Worked Problems in Designing a Nanobody Against a RelE/ParE-Family Toxin

The target is a type II toxin-antitoxin system toxin of the RelE/ParE family, from Thermoplasmata; the sequence used may be one domain of it. In cells, such toxins are normally held in check by a partner antitoxin.

Target sequence: MSYRVMLSEEAVAYLRKIDKAMAARIYSWIAKNLEGCTNPRRIGKALKGNHSGEWRYRVGDHRLLARIEDEVITIYNFEIGHRSNVYD

The site considered here combines helix residues (Glu9, Val12, Arg16, Ala24, Tyr27, Ser28, Ile30, Ala31), strand residues (Arg4, Val5, Met6, Leu7, Val72) and loop residues (Ser8, Glu35). It is largely apolar, with two arginines and two glutamates adding charge.

The binder is a nanobody, numbered sequentially along its chain. Its three variable loops, CDR1, CDR2 and CDR3, are where most of the substitutions fall. Structures and outcomes alike are a computer model's estimates, not laboratory measurements. In each round, substitutions are made on the reference, meaning the best design so far. The first reference is the starting design, for which the model finds no pose it can trust.

Starting binder: QVQLVESGGGLVRTGGSLRLSCAASGSISDIFSMKWYRQAPGLQREWIATIFFGGSTNYASSVEGRFTGSRENEETVYLYLNNLEPEDTAVYYCEVRLLTRQESYWGQGTQVTVSS

Co-folded model of the target and the binder:
Amino acid sequence: MSYRVMLSEEAVAYLRKIDKAMAARIYSWIAKNLEGCTNPRRIGKALKGNHSGEWRYRVGDHRLLARIEDEVITIYNFEIGHRSNVYD
Amino acid sequence: QVQLVESGGGLVRTGGSLRLSCAASGSISDIFSMKWYRQAPGLQREWIATIFFGGSTNYASSVEGRFTGSRENEETVYLYLNNLEPEDTAVYYCEVRLLTRQESYWGQGTQVTVSS
Repeated sequence: MSYRVMLSEEAVAYLRKIDKAMAARIYSWIAKNLEGCTNPRRIGKALKGNHSGEWRYRVGDHRLLARIEDEVITIYNFEIGHRSNVYD
Repeated sequence: QVQLVESGGGLVRTGGSLRLSCAASGSISDIFSMKWYRQAPGLQREWIATIFFGGSTNYASSVEGRFTGSRENEETVYLYLNNLEPEDTAVYYCEVRLLTRQESYWGQGTQVTVSS
């Protein structure tokens, strides 16, 4: 069983607005860690107040907000976060 | 709509090498991944490689170390086939999967034939 990644229109818009090198780093991270993986919850953390289907990953200062269902990881949005604030 | 053209197949002796290419054109407006599959006569289609939009690659264990994928640009990927064996004989297909929707597009394939 392997998962595939999808991106929402909001997620794509975000990636198009940020620095190209950072966008490429995020795409590479997704390809290495999520696309085709068997356990998308091995890394990252569940979002607070929602235990089913909602997940968060981190690449540098960017948080990837994800929904995981039916062998699909949907990156539906991004946030900027500071790495020193681990409670996010 | 997306149109895919595979090329680079042919007849090669055991131990030989080929470079396949897959070029996507048409209405691709967004982020996608390209995957390579192959199908030998009478067998199921087998995934062999994924080249993600940013250039990162993954391989099936059956070809890892012998096949290398790379991205030429946003619309074209290559698959280098090295140390070919008769068991690698198949039609090789590329697939584009759009990351913003559950849609896939396939090319018509390119034949690779490895003789002894």

Problem 1. What's the binding outcome of Ser29→Tyr + Asp30→Asn + Phe52→Ile?

Solution. A predicted reduction, so the reference stays. The first two substitutions sit in CDR1: one adds a bulky aromatic ring, the other removes a negative charge. The third, in CDR2, trades an aromatic side chain for a branched aliphatic one. Neither design has a trustworthy pose, so no contact explains the loss or says which substitution matters.

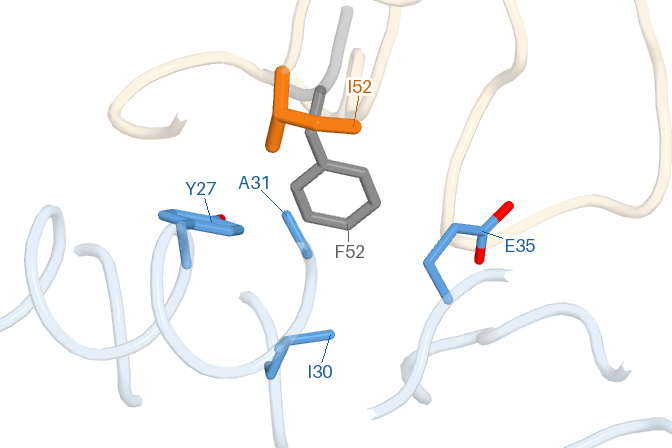
Close-up of Phe52→Ile, with the old side chain gray, the new one orange, and the target's Tyr27, Ile30, Ala31 and Glu35 blue. These views use one predicted model apiece and draw its polar contacts as dashes; a bond that most other predictions lack is treated as absent in the text.

Problem 2. I'm curious, and would appreciate your insight, about whether Phe53→Tyr + Ser56→Asn + Thr100→Trp leaves the target bound more firmly than the reference does.

Solution. No, less firmly, by prediction; the reference is kept. In CDR2, Tyr53 gains a hydroxyl while keeping its ring, and Asn56 swaps a small polar group for a larger one. In CDR3, Trp100 is far bulkier than the threonine it replaces. The pose remains uncertain before and after, so the cause can't be read from contacts.

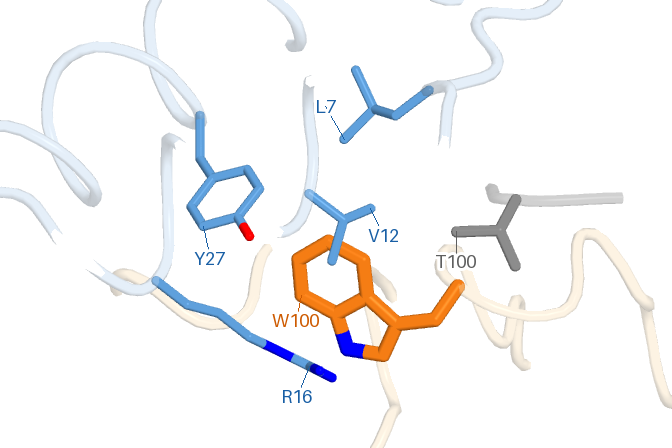
Close-up of Thr100→Trp, with the target's Leu7, Val12, Arg16 and Tyr27.

Problem 3. Tell me whether Asp30→Val + Ser33→Tyr + Arg97→Glu leaves the binder binding the target better or worse than the reference.

Solution. Worse, the model predicts, and the reference stands. In CDR1, Val30 gives up an acid for an apolar side chain, and Tyr33 replaces a small residue with a large aromatic one. In CDR3, Glu97 reverses a charge from positive to negative. With no reliable pose on either side, the three effects can't be separated.

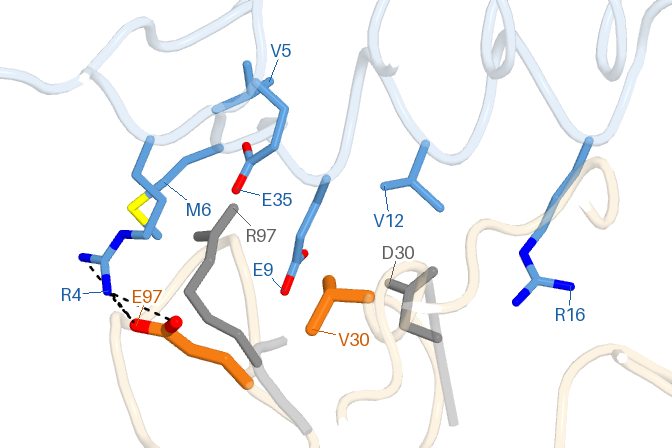
Close-up of Arg97→Glu and Asp30→Val, with the target's Arg4, Val5, Met6, Glu9, Val12, Arg16 and Glu35.

Problem 4. Evaluate how Phe52→Leu + Arg97→Gly + Thr100→Asp affects this binder compared with the reference.

Solution. It probably underperforms the reference, which carries on unchanged. Leu52 stays apolar but loses the aromatic ring in CDR2. In CDR3, Gly97 removes a long, positively charged side chain altogether, while Asp100 introduces a negative charge. The model places neither version with confidence, so these are descriptions of the chemistry, not explanations of the result.

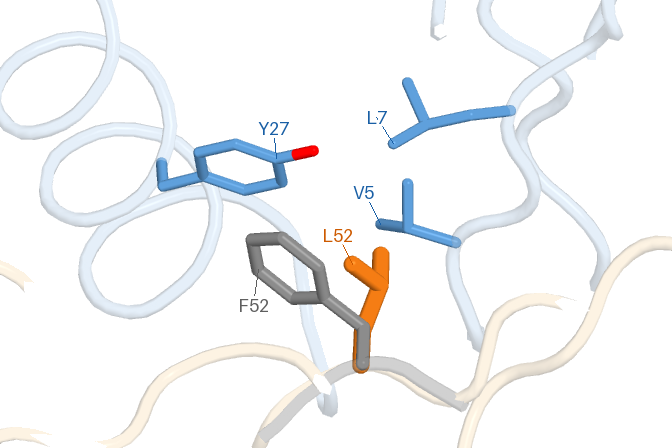
Close-up of Phe52→Leu, the old binder laid onto the new pose, with the target's Val5, Leu7 and Tyr27.

Problem 5. Is it correct to say that the Asp30→Glu + Leu99→Tyr + Thr100→Val variant outperforms the reference in binding the target?

Solution. Incorrect; it is predicted to underperform, and the reference holds. Glu30 is a mild change in CDR1, keeping the acid on a longer side chain. In CDR3, Tyr99 brings a ring and a hydroxyl where leucine was purely aliphatic, and Val100 drops threonine's hydroxyl at similar size. No dependable contacts exist to show which of these costs binding.

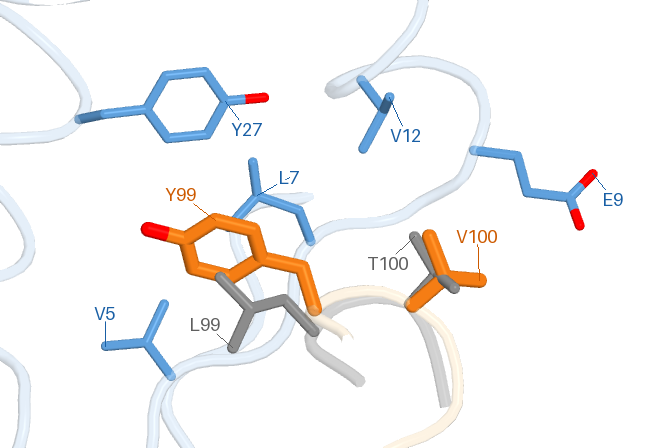
Close-up of Leu99→Tyr and Thr100→Val, with the target's Val5, Leu7, Glu9, Val12 and Tyr27.

Problem 6. What's the binding outcome of Asp30→Ala + Arg97→Leu?

Solution. A reduction, by prediction, so neither substitution is kept. Each removes a charge: the negative one at position 30 in CDR1 and the positive one at position 97 in CDR3. Losing charge could matter against a site that has charges of its own, but that is only an inference, since neither design has a settled pose to test it on.

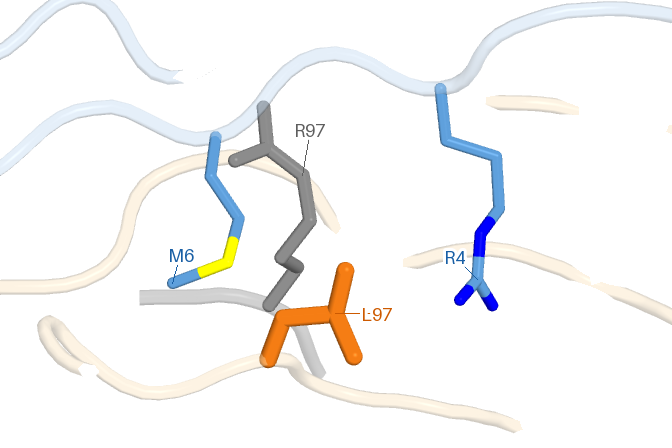
Close-up of Arg97→Leu, the old binder laid onto the new pose, with the target's Arg4 and Met6.

Problem 7. Does Ser33→Gly + Phe53→Asp + Leu99→Phe, I wonder, leave the target bound more firmly than the reference does?

Solution. No, less firmly, according to the model, and the reference remains. Gly33 strips CDR1 of a small polar side chain. Asp53 is the most drastic swap, putting a charge where CDR2 had an aromatic ring. Phe99 keeps CDR3 apolar but makes it bulkier there. Once again the pose is too uncertain to assign blame.

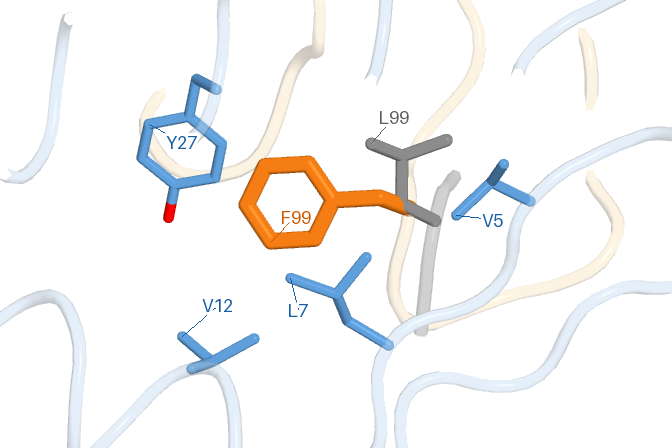
Close-up of Leu99→Phe, with the target's Val5, Leu7, Val12 and Tyr27.

Problem 8. Tell me whether Gln102→Tyr leaves the binder binding the target better or worse than the reference.

Solution. Neither; predicted binding looks about equal, and the reference is retained. This single substitution replaces a flexible polar side chain in CDR3 with an aromatic one that still carries a polar group. Because it is made alone, the result belongs to position 102, but without a trustworthy pose it says little about what that position touches.

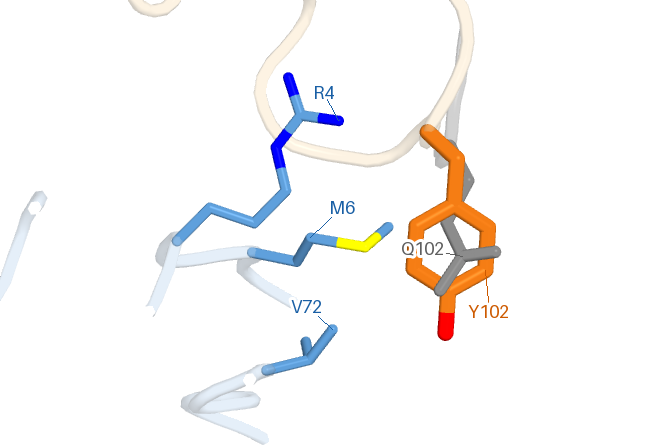
Close-up of Gln102→Tyr, with the target's Arg4, Met6 and Val72.

Problem 9. Evaluate how Asp30→Asn affects this binder compared with the reference.

Solution. It probably matches the reference, which stays in place. Asparagine is close to aspartate in size but carries no charge, so this is a clean test of the acid in CDR1. In this still unsettled design, removing the charge makes no meaningful predicted difference. The same substitution was part of the losing set in round 1, so its partners there become likelier suspects.

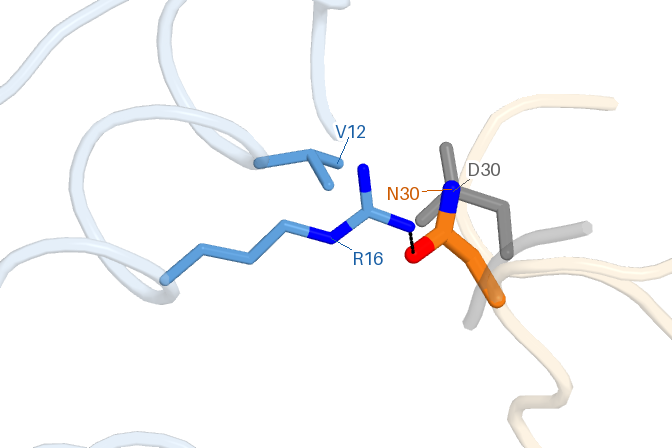
Close-up of Asp30→Asn, with the target's Val12 and Arg16.

Problem 10. Is it correct to say that the Phe53→Val + Ser56→Thr + Leu99→Glu variant outperforms the reference in binding the target?

Solution. Correct; it is predicted to outperform the reference by a large margin, and it becomes the new reference. Contacts can now be read. In CDR2, Val53 rests against the target's Tyr27, while Thr56 hydrogen-bonds to the target's Ser28 and lies against its Ala31. In CDR3, Glu99 hydrogen-bonds to Tyr27, sits against Val12 and Tyr27, and pairs backbone to backbone with Leu7. A polar, acidic side chain plausibly suits Tyr27's hydroxyl better than leucine could, but the three substitutions arrive together and share the credit.

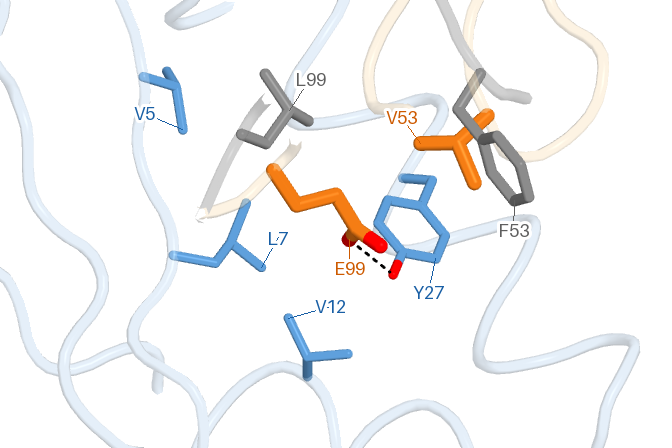
Close-up of Leu99→Glu and Phe53→Val, with the target's Val5, Leu7, Val12 and Tyr27.

Problem 11. What's the binding outcome of Gln102→Leu?

Solution. A plain improvement, by prediction, and Leu102 is carried forward. In the reference, Gln102 makes a backbone hydrogen bond to the target's Arg4 and its side chain lies against Met6. Leu102 gives up that hydrogen bond but nestles against Arg4, Met6 and Val72. The likely reason is that an apolar side chain suits Met6 and Val72 better than a polar one. Here the substitution stands alone, so the gain is its own.

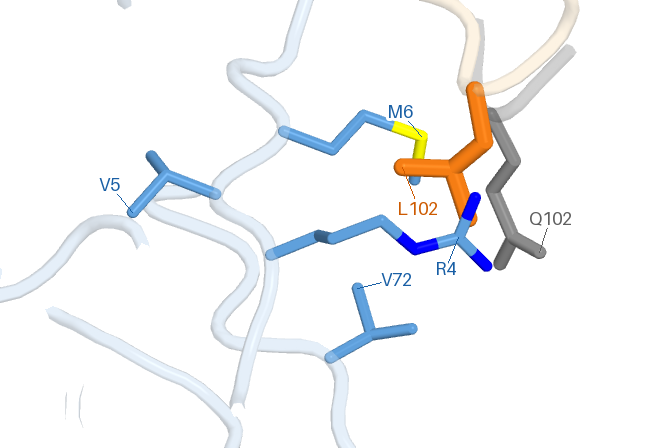
Close-up of Gln102→Leu, with the target's Arg4, Val5, Met6 and Val72.

Problem 12. I'd appreciate your insight: does Phe52→Tyr leave the target bound more firmly than the reference does?

Solution. No, just as firmly, by prediction, and the reference keeps Phe52. Both side chains lie against the target's Ala31 and Glu35, so the aromatic ring seems to be what counts and the added hydroxyl brings no new contact. Elsewhere, the binder's Ser29 loses a backbone hydrogen bond to the target's Arg16, while the binder's Arg97 is no longer crowded by the like charge of Arg4.

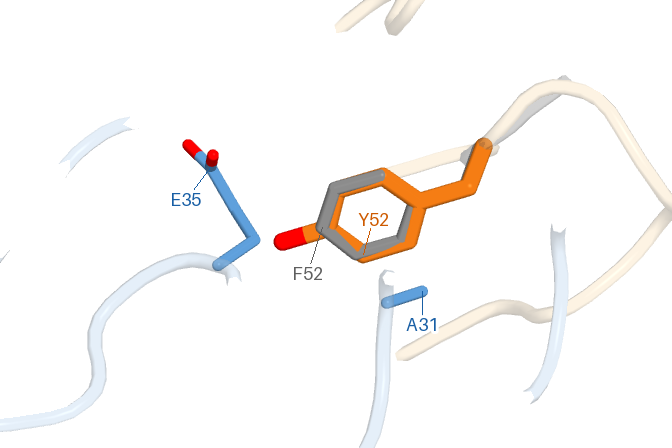
Close-up of Phe52→Tyr, with the target's Ala31 and Glu35.

Problem 13. Tell me whether Ser29→Thr + Leu102→Gln leaves the binder binding the target better or worse than the reference.

Solution. Worse, the model predicts, so both are dropped. Gln102 regains the backbone hydrogen bond to the target's Arg4 but keeps only Met6 as a packing partner, losing Val72. Thr29 keeps its backbone hydrogen bond to the target's Arg16 but loses the one made by serine's side chain. Round 11 suggests that losing Leu102 is costly in itself; what Thr29 adds to the loss is unclear.

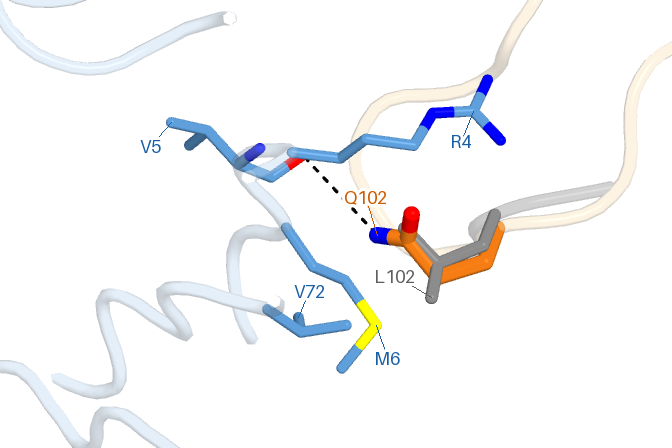
Close-up of Leu102→Gln, with the target's Arg4, Val5, Met6 and Val72.

Problem 14. Evaluate how Asp30→Asn + Arg97→Pro + Glu99→Ala affects this binder compared with the reference.

Solution. It probably underperforms the reference, and by a wide margin, so the reference stays. The confident pose disappears. In the reference, Arg97 forms a salt bridge with the target's Glu35 and hydrogen-bonds to the backbone of Val5, despite sitting near the like-charged Arg4. Glu99 bonds to Tyr27 and Leu7, while Asp30 makes only slight contact with Arg16. Proline and alanine can't replace those charged side chains, which probably explains much of the loss, though the shares can't be divided.

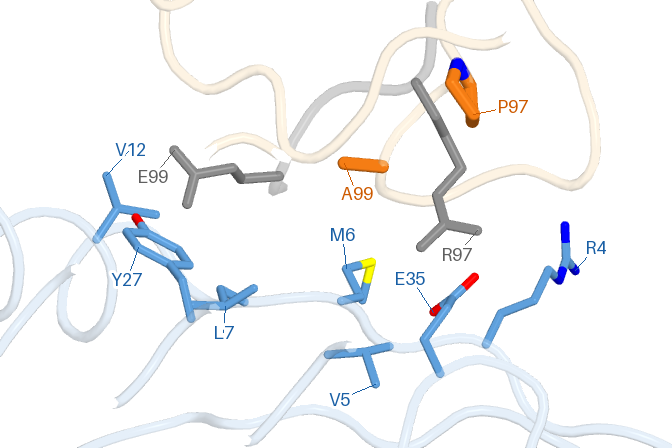
Close-up of Glu99→Ala and Arg97→Pro, the variant laid onto the earlier design's pose, with the target's Arg4, Val5, Met6, Leu7, Val12, Tyr27 and Glu35.

Problem 15. Is it correct to say that the Ser29→Asp variant outperforms the reference in binding the target?

Solution. Incorrect; it is predicted to underperform badly, and Ser29 is kept. In the reference, Ser29 hydrogen-bonds to the target's Arg16 through both its backbone and its side chain. Asp29 holds no lasting contact with the target at all. On charge alone, an acid near an arginine might look attractive, so this result is a useful caution. The contacts show what is lost, but not why aspartate fails to keep it.

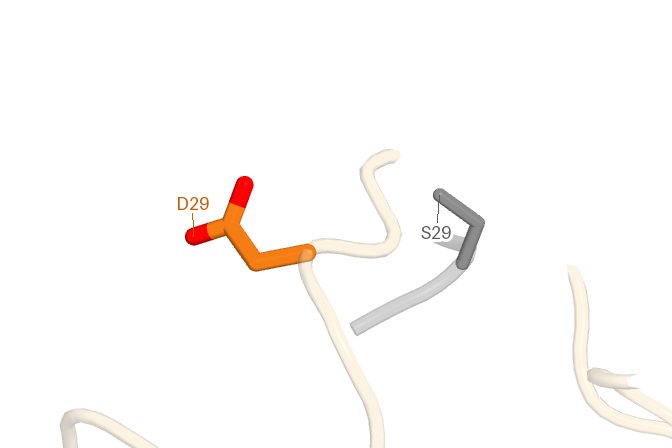
Close-up of Ser29→Asp, the old binder laid onto the new pose, with no target residue close enough to be drawn.

Problem 16. What's the binding outcome of Arg97→Tyr + Arg101→Val + Leu102→Trp?

Solution. A large predicted reduction, and the reference is unchanged. All three substitutions lie in CDR3, and the trusted pose is lost with them. Tyr97 has no positive charge with which to keep the salt bridge to the target's Glu35. Trp102 is apolar but much larger than the leucine that fits against Arg4, Met6 and Val72. Arg101 only grazes Met6 in the reference, so Val101 looks the least likely culprit, though no single substitution is isolated.

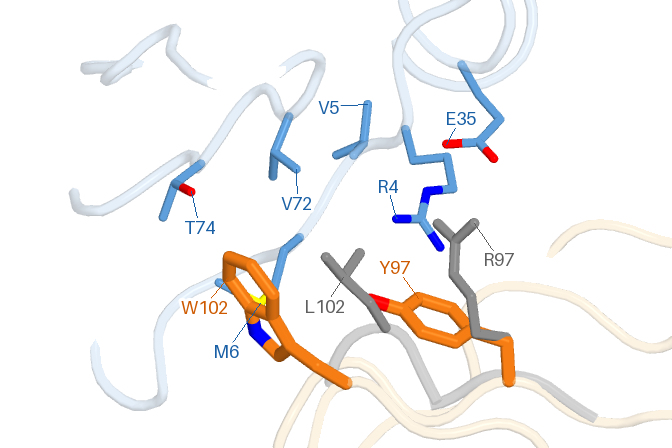
Close-up of Leu102→Trp and Arg97→Tyr, the variant laid onto the earlier design's pose, with the target's Arg4, Val5, Met6, Glu35, Val72 and Thr74.

Problem 17. I'm curious whether Gly54→Tyr + Thr100→Gln + Leu102→Ile leaves the target bound more firmly than the reference does.

Solution. No, much less firmly, by prediction, so the reference remains. Yet several contacts are gained: Tyr54 lies against the target's Ala23, Ala24 and Tyr27, Gln100 hydrogen-bonds to the backbone of Glu9, and the binder's Lys35 forms a salt bridge with the target's Glu35. Against that, Ile102 no longer packs against Arg4 or Met6, Thr56 leaves Ala31, and Ser29 loses its backbone bond to Arg16. These losses may contribute, but the contacts don't fully explain so large a drop.

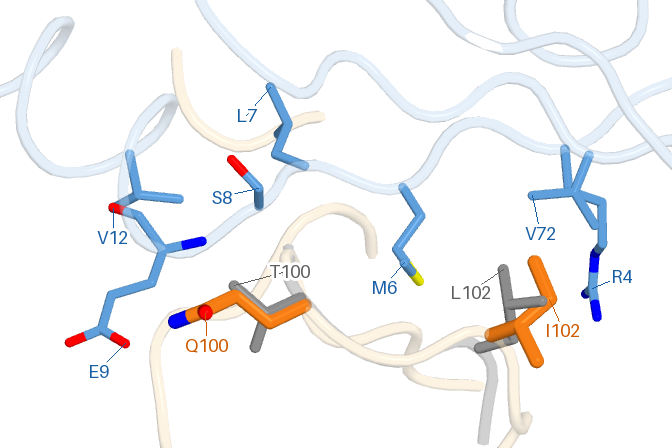
Close-up of Thr100→Gln and Leu102→Ile, with the target's Arg4, Met6, Leu7, Ser8, Glu9, Val12 and Val72.

Problem 18. Tell me whether Asn58→Lys + Ser104→Thr leaves the binder binding the target better or worse than the reference.

Solution. Better, the model predicts, by a plain margin, and both substitutions are adopted. Asn58, in CDR2, has no lasting contact with the target, whereas Lys58 hydrogen-bonds to the backbone of the target's Ala31. Lysine's longer side chain probably helps it reach. Position 104, in CDR3, has no steady contact before or after, so Lys58 is the likelier source of the gain, though the pair was never split.

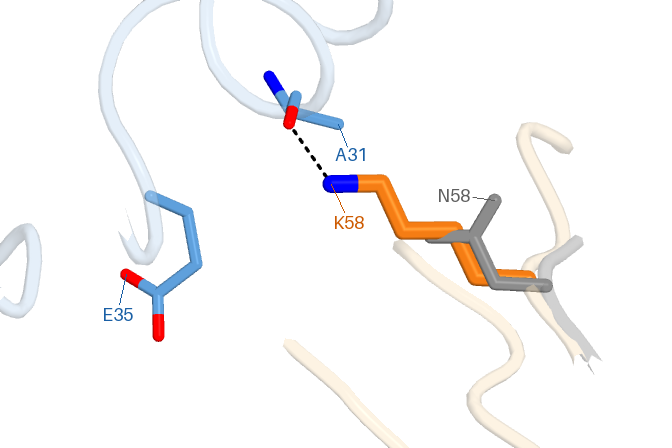
Close-up of Asn58→Lys, with the target's Ala31 and Glu35.

The design from round 18 is the best overall, predicted to bind far better than the starting binder, with a confident modelled interface.

Final binder: QVQLVESGGGLVRTGGSLRLSCAASGSISDIFSMKWYRQAPGLQREWIATIFVGGTTKYASSVEGRFTGSRENEETVYLYLNNLEPEDTAVYYCEVRLETRLETYWGQGTQVTVSS

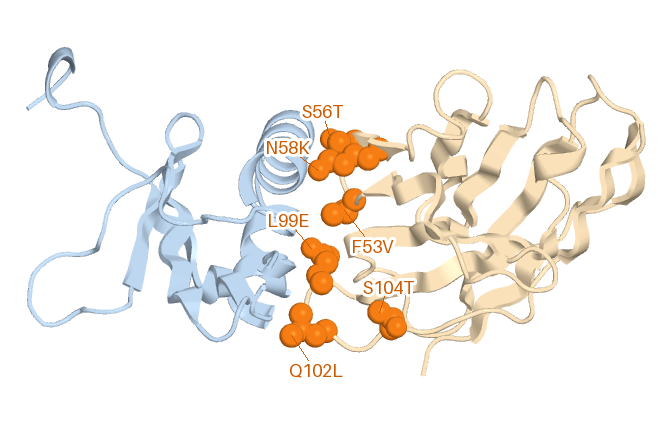
The whole final complex, with the target pale blue, the binder pale orange, and the side chains that differ from the start shown as orange spheres.

What does this target want from a binder? The predictions favor a CDR3 that mixes charge with one well-sized apolar residue. Position 102 has the clearest evidence: leucine beats glutamine on its own, and the sets containing glutamine, tryptophan or isoleucine in its place all lose. Position 99 favors glutamate, facing Tyr27, Val12 and Leu7; tyrosine, phenylalanine and alanine appear only in losing sets. Position 97 favors arginine, which reaches Glu35 and Val5. Its five replacements all lose, but always in company. Threonine at 100, against Glu9, is likewise never bettered, though never tested alone.

In CDR2, position 52 wants an aromatic ring against Ala31 and Glu35, with phenylalanine and tyrosine about equal. Valine at 53, threonine at 56 and lysine at 58 suit Tyr27, Ser28 and Ala31, on evidence from combined substitutions. In CDR1, serine at 29 is worth protecting, and aspartate there is to be avoided. Aspartate at 30 forms a salt bridge with Arg16 in the final model, but its value is less certain, since asparagine matched it in the unsettled starting design. Above all, the predictions caution against adding bulk beside Met6 and Val72, removing the charges at 97 and 99, or assuming that more contacts mean tighter binding.